Sequence changes in a minibinder for acetolactate synthase

Our target is acetolactate synthase from Roseobacteraceae.

Target sequence: MSVATLKYVAFGVALLATTAMAGVLDEVPAVPSGNEIYFQEILFDARDDGSRVARLRYVMPLIRQGVEFAEIEEDFFHLCIGVAVPYLATEGETVDQVIISMSDRETEFGVLDALATQYFEAFIVKDGTCIWEGF

Starting binder: RRLRRYRGMRATLAGLSGKFSTNRKELYLQLKAEYRKRKPPEMSDEEFDEFFEVFWEIALGPSPFAAQ

Predicted structure:
Amino acid sequence: MSVATLKYVAFGVALLATTAMAGVLDEVPAVPSGNEIYFQEILFDARDDGSRVARLRYVMPLIRQGVEFAEIEEDFFHLCIGVAVPYLATEGETVDQVIISMSDRETEFGVLDALATQYFEAFIVKDGTCIWEGF
Amino acid sequence: RRLRRYRGMRATLAGLSGKFSTNRKELYLQLKAEYRKRKPPEMSDEEFDEFFEVFWEIALGPSPFAAQ
Repeated sequence: MSVATLKYVAFGVALLATTAMAGVLDEVPAVPSGNEIYFQEILFDARDDGSRVARLRYVMPLIRQGVEFAEIEEDFFHLCIGVAVPYLATEGETVDQVIISMSDRETEFGVLDALATQYFEAFIVKDGTCIWEGF
Repeated sequence: RRLRRYRGMRATLAGLSGKFSTNRKELYLQLKAEYRKRKPPEMSDEEFDEFFEVFWEIALGPSPFAAQ
């Protein structure tokens, strides 16, 4: 348990397991585009067809400065295969799909912020791989 | 053409202006109307309807009109 290093001070660790999961995702790897990003949150939900979904929500401030979807397409796959799949496996979570989002600012999921620009990609997760779903 | 992707259309909440409702049913209809204006010439109306259902779920979560 990573925040469990603090358990040494607090004599226990149960809460720290959950904290350790959140802390792991805060360390964001370099992405192929070279643009800086940070992690906002992970959400779990289901789509209308009943498939289970993990949503990893990132912020890439440079989108506000004109970074286009086409310039960062490979960043989504990189995060799906290099971050989402390993994290879910470590946590024992099974999902059918991963959705990666990049926003120019933090937003509340499910609520439209018309001033924000957000890019999304959805992947089918199968056998430890990410398959670009398209639509 | 069947294997091609509509990259900018499929995966983007961008370029929105004006007032949008905070009611999810009203928002769904407002966004669908807005995105229909942006439909690429190569996308049929049937393809657009399918795109928008998937787009909404990806971007904003469960459809407010989903049948049970």

Every structure and outcome we discuss comes from computational prediction, not measurement.

We begin with R7→G/L27→P in the binder. R7, in a loop, has no lasting partner, while L27, in the first helix, rests against target L112. With this pair, predicted binding weakens sharply. Neither new residue holds a contact, and the binder shifts, bringing its L60 against target L112. Proline probably disrupts the helix, though glycine may also loosen the loop. The starting design remains the running best.

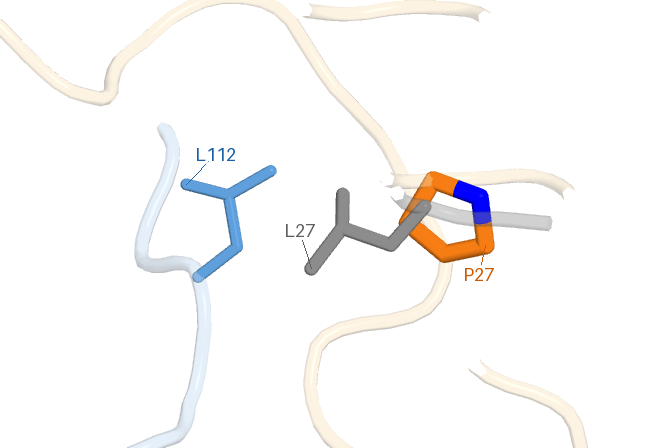
L27→P beside target L112, with the old side chain in gray, the new one in orange and the target in blue. The close-ups each come from a single predicted structure, whose polar contacts are dashed; the text counts only contacts that most of the models share.

Next is L16→I, at a loop leucine that touches target L112 and A114. In this binder, the substitution does not appreciably alter predicted binding. Isoleucine keeps L112 but gives up A114, while binder L3 meets target W132. These changes may offset each other, and we keep leucine.

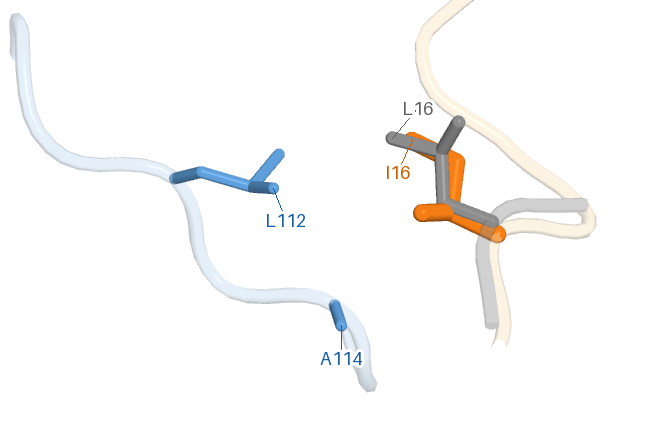
L16→I with target L112 and A114.

R10→A shortens a loop arginine that only grazes target F135. Between the running best and this variant, the better predicted binder is the running best. Alanine settles against F135, as does binder R7, which also forms a salt bridge with target E121. Binder Y6 and F51, however, lose F135, and the exchange may be a poor one.

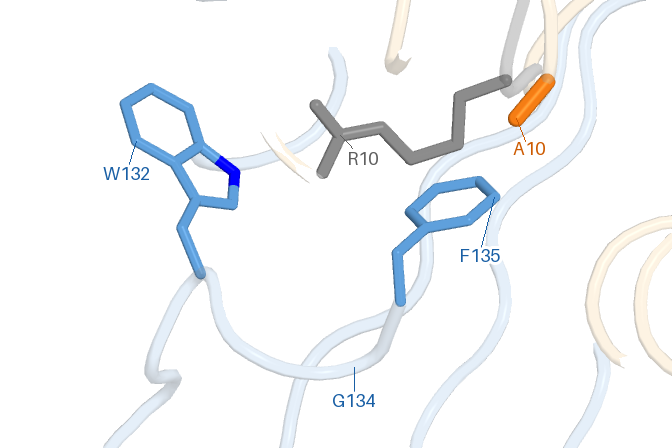
R10→A with target W132, G134 and F135.

Now take A11→K/T12→F. In this loop, A11 lies against target F120 and shares a backbone hydrogen bond with it, while T12 touches target Y119. According to the structural model, the pair greatly decreases binding. Lysine turns to target Y119 and a salt bridge with E68, and phenylalanine meets Q118 and F120. The backbone bond to F120 disappears, as does one from binder L13 to target Q118, suggesting that the loop slips out of alignment.

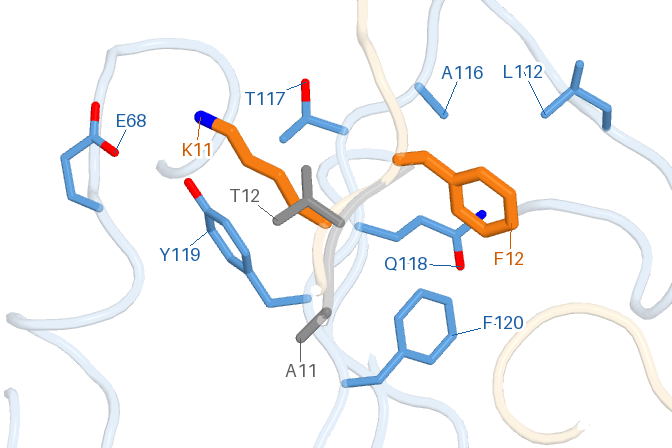
A11→K/T12→F, with the old binder superimposed on the new pose, near target E68, Q118, Y119 and F120.

In the second helix, L60→H replaces a leucine that sits against target G110. With histidine there, predicted binding falls steeply. The binder cannot be placed reliably, so we have no new contacts to read. A polar ring may be ill suited to a spot that held a hydrocarbon.

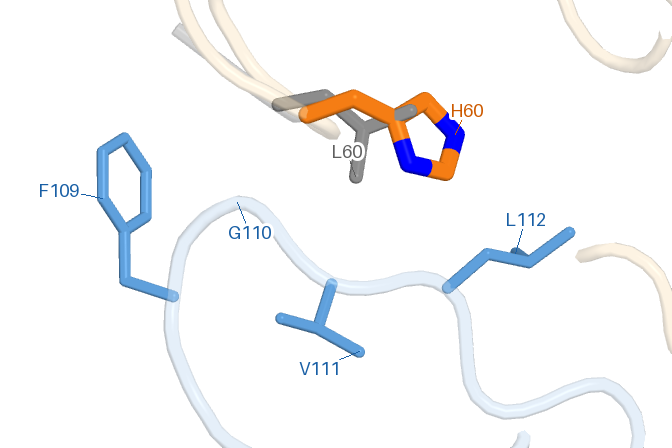
L60→H with target F109, G110, V111 and L112.

T12→F now comes alone, removing the threonine that touches target Y119. In this binder, it is predicted to reduce binding severely. The ring merely brushes target Q118, both backbone bonds to F120 and Q118 vanish, and binder L16 leaves target L112. A bulky residue here seems enough to pry the loop away.

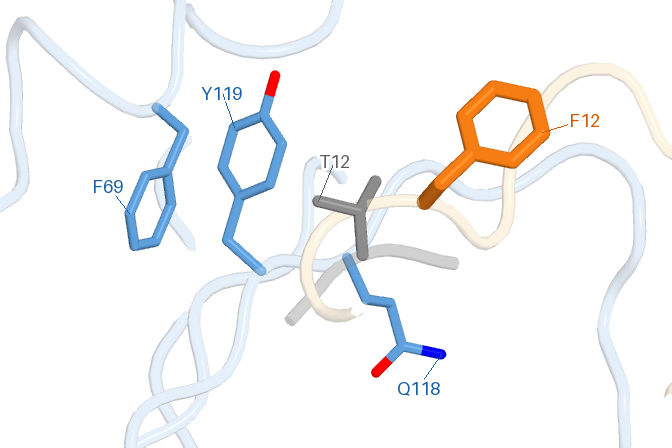
T12→F with target F69, Q118 and Y119.

L60→Y again changes the leucine beside target G110. Of the running best and this variant, the prediction prefers the running best by far. Tyrosine still reaches G110, but binder A11 loses its backbone bond, and binder Y6 and T12 part from target F135 and Y119. Perhaps accommodating the polar hydroxyl displaces the binder.

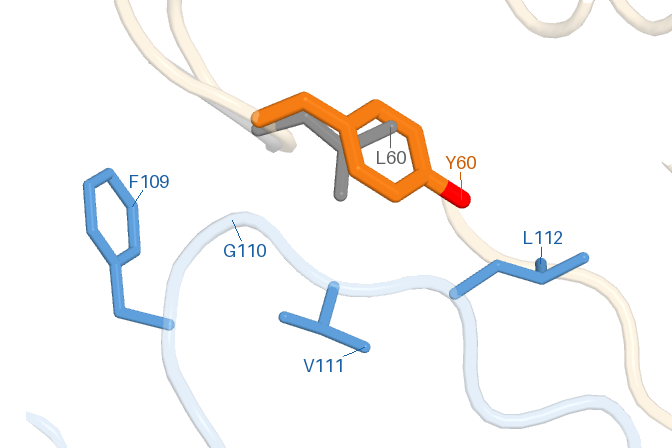
L60→Y with target F109, G110, V111 and L112.

T12→D/A59→F alters both the loop threonine on target Y119 and a second-helix alanine on target F120. According to the model, these substitutions decrease binding drastically. No dependable arrangement of the complex emerges. The new charge could unsettle the loop, or the ring could crowd F120, and we cannot separate the two.

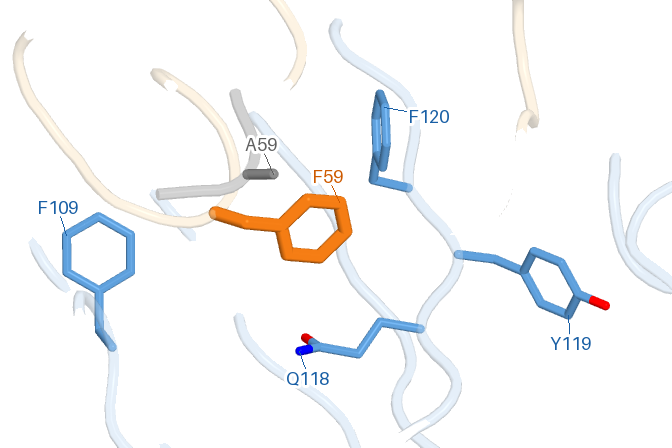
A59→F with target F109, Q118, Y119 and F120.

Consider A11→F/L60→F, at the alanine bonded to target F120 and the leucine against target G110. With both phenylalanines, predicted binding improves, and this variant becomes the running best. F11 preserves the backbone bond and the contact with F120, while F60 spans G110 and L112, although binder F51 leaves target F135. Larger nonpolar faces plausibly bury more surface, but the credit belongs to the pair.

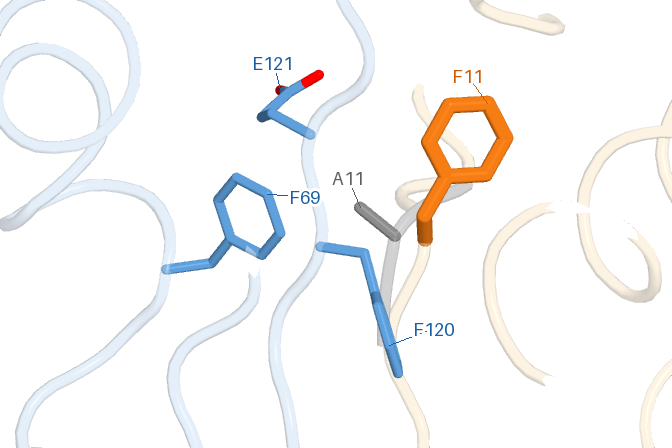
A11→F with target F69, F120 and E121.

From there, F11→Y/F60→A adds a hydroxyl to the ring on target F120 and removes the ring on G110 and L112. In this binder, the combination sharply reduces expected binding. The placement is too uncertain to give contacts. Alanine would leave much of that second patch uncovered, though this variant alone cannot tell us which substitution matters.

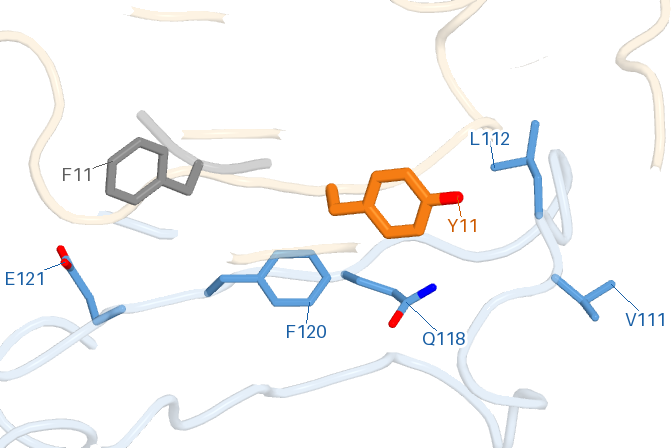
F11→Y, with the variant superimposed on the earlier pose, near target L112, Q118, F120 and E121.

F11→Y/E57→W combines that same change beside target F120 with one in the second helix, where E57 makes a salt bridge to target R47 and a hydrogen bond from its backbone to R55. Between the running best and this variant, neither is clearly the better predicted binder, so we adopt neither substitution. Tyrosine keeps its hold on F120 and adds target F135. Tryptophan retains the R55 bond, lies against target D45, R47 and V53, and hydrogen bonds to Q97, which may repay the lost salt bridge. Tyrosine thus looks tolerable, pointing to F60→A as the likelier cause of the previous loss.

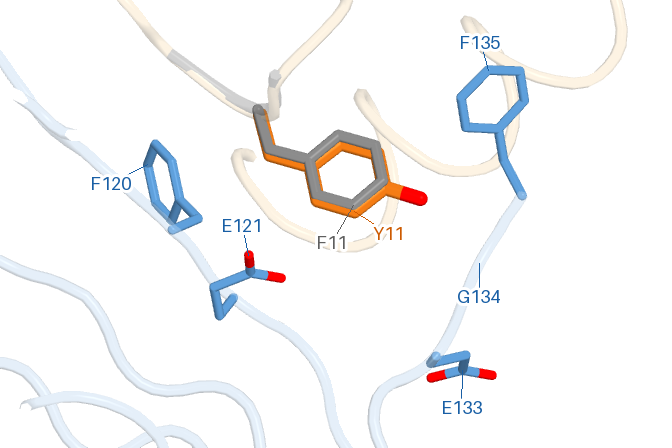
F11→Y with target F120, E121, G134 and F135.

F11→V puts a smaller, branched side chain in place of the ring on target F120. According to the structural model, it decreases binding. Valine keeps both the contact and the backbone bond. Elsewhere, binder T12 and F51 gain target F69 and F135, while binder R24 loses its hydrogen bond to target G110. The contacts offer no clear explanation, but a broad ring may cover F120 better.

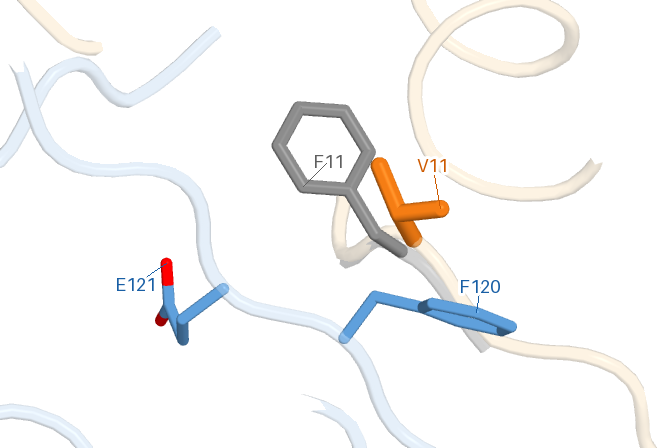
F11→V with target F120 and E121.

We turn to I58→W. This second-helix isoleucine nestles among target I99, F120 and A122, with its backbone hydrogen bonded to R55. With tryptophan, predicted binding weakens greatly. Yet all those contacts persist, and target E121 joins them. The site probably suits a compact side chain, so touching more residues need not mean fitting better.

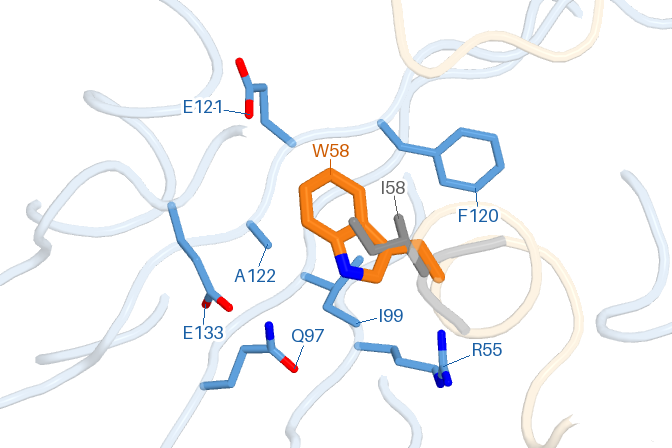
I58→W with target R55, I99, F120, E121 and A122.

F11→Y/I58→R changes two residues that meet target F120, the isoleucine also touching I99 and A122. In this binder, the pair strongly reduces computed binding. Tyrosine again adds target F135. Arginine gains a salt bridge and a hydrogen bond with target E133 but leaves F120, and binder L13 loses target L112. Since tyrosine seems tolerated, the likelier cost is putting a charge into a hydrophobic site.

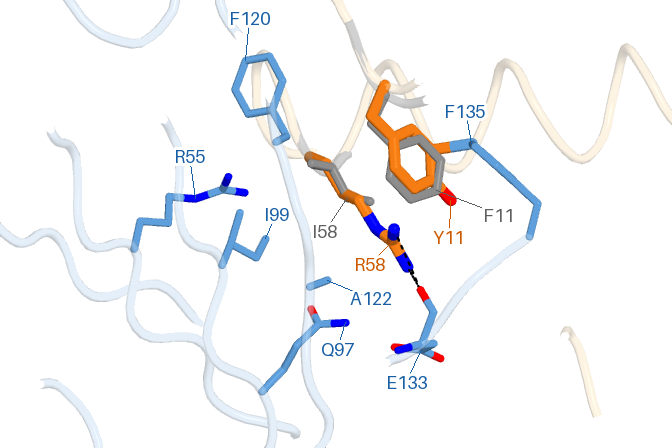
F11→Y/I58→R with target I99, F120, A122, E133 and F135.

R2→T/F11→R replaces a loop arginine with no regular partner and the ring on target F120. Of the two designs, the running best is predicted to bind far better than the variant. T2 finds no steady contact. R11 keeps the backbone bond, touches target F69, F120 and F135, and forms a salt bridge with E121. Binder R10 loses target F69 and cedes its salt bridge with E73 to binder R7. Arginine may be a poor stand-in for the ring and may disturb its charged neighbor, though R2→T could contribute.

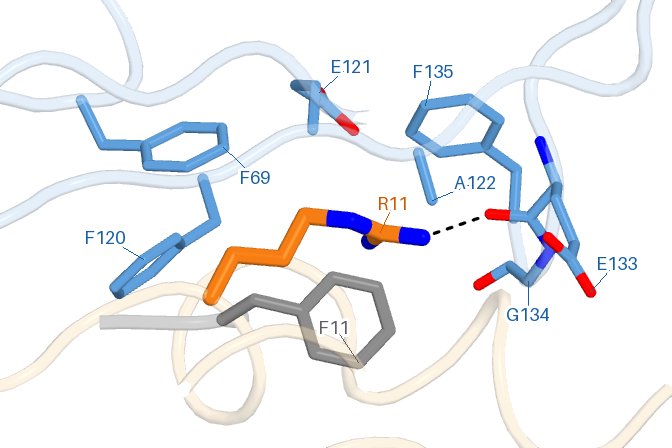
F11→R with target F69, F120, E121 and F135.

A14→G removes the methyl group from a loop alanine resting on target T117. According to the model, this increases binding, and the variant becomes the running best. Glycine only skims target A116 and T117, and binder R24 loses its bond to target G110, so the contacts do not explain the gain. Glycine's backbone freedom may let the neighboring residues settle with less strain.

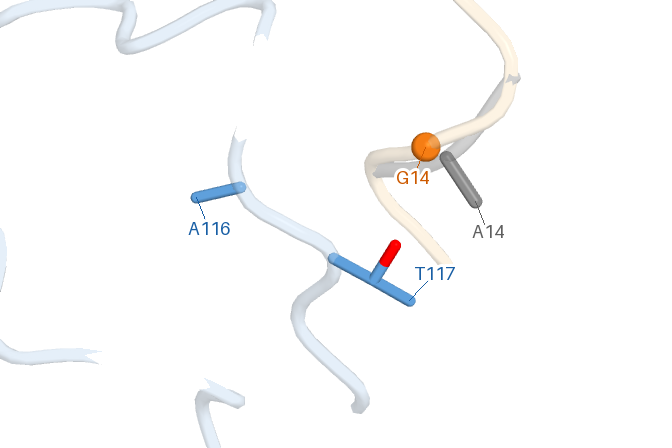
A14→G with target A116 and T117.

That gives us the best design overall, carrying A11→F/A14→G/L60→F. It is predicted to bind far better than the starting design, and its interface is modelled with confidence.

Final binder: RRLRRYRGMRFTLGGLSGKFSTNRKELYLQLKAEYRKRKPPEMSDEEFDEFFEVFWEIAFGPSPFAAQ

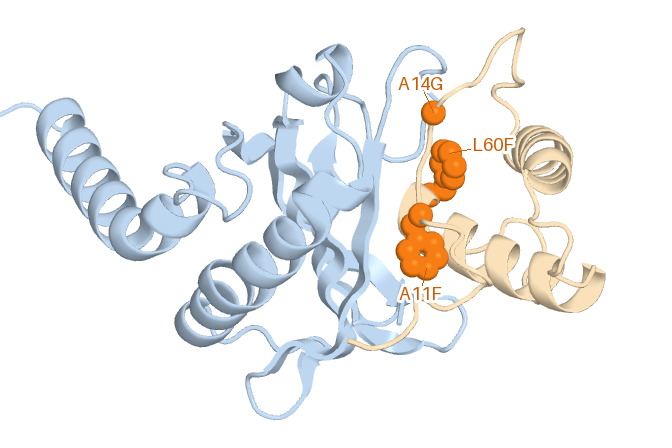
The whole final complex, with the target in pale blue, the binder in pale orange and the substitutions A11→F/A14→G/L60→F as orange spheres.

So what does this target want? The predictions favor a binder loop whose backbone pairs with target F120 and Q118 through positions 11 and 13. They favor phenylalanine at 11, with tyrosine apparently acceptable, a modest threonine at 12 and glycine at 14. Around that loop they favor hydrophobic cover: binder L13, L16, F20 and L27 gather on target L112, compact I58 and A59 meet target F120, and a sizable nonpolar side chain at 60, phenylalanine in the best design, spans target G110 and L112. Salt bridges complete the modelled interface, joining binder R1, R4 and R10 to target glutamates and binder E57 to target R47, although that last one appears replaceable.

The predictions argue against bulk at 12 or 58, polar rings at 60, alanine at 10 and valine at 11. Less certainly, because these come from paired substitutions, they discourage proline in the first helix, charge at 11, 12 or 58, a ring at 59 and alanine at 60. Throughout, they favor preserving the backbone pairing and the hydrophobic fit over simply adding contacts.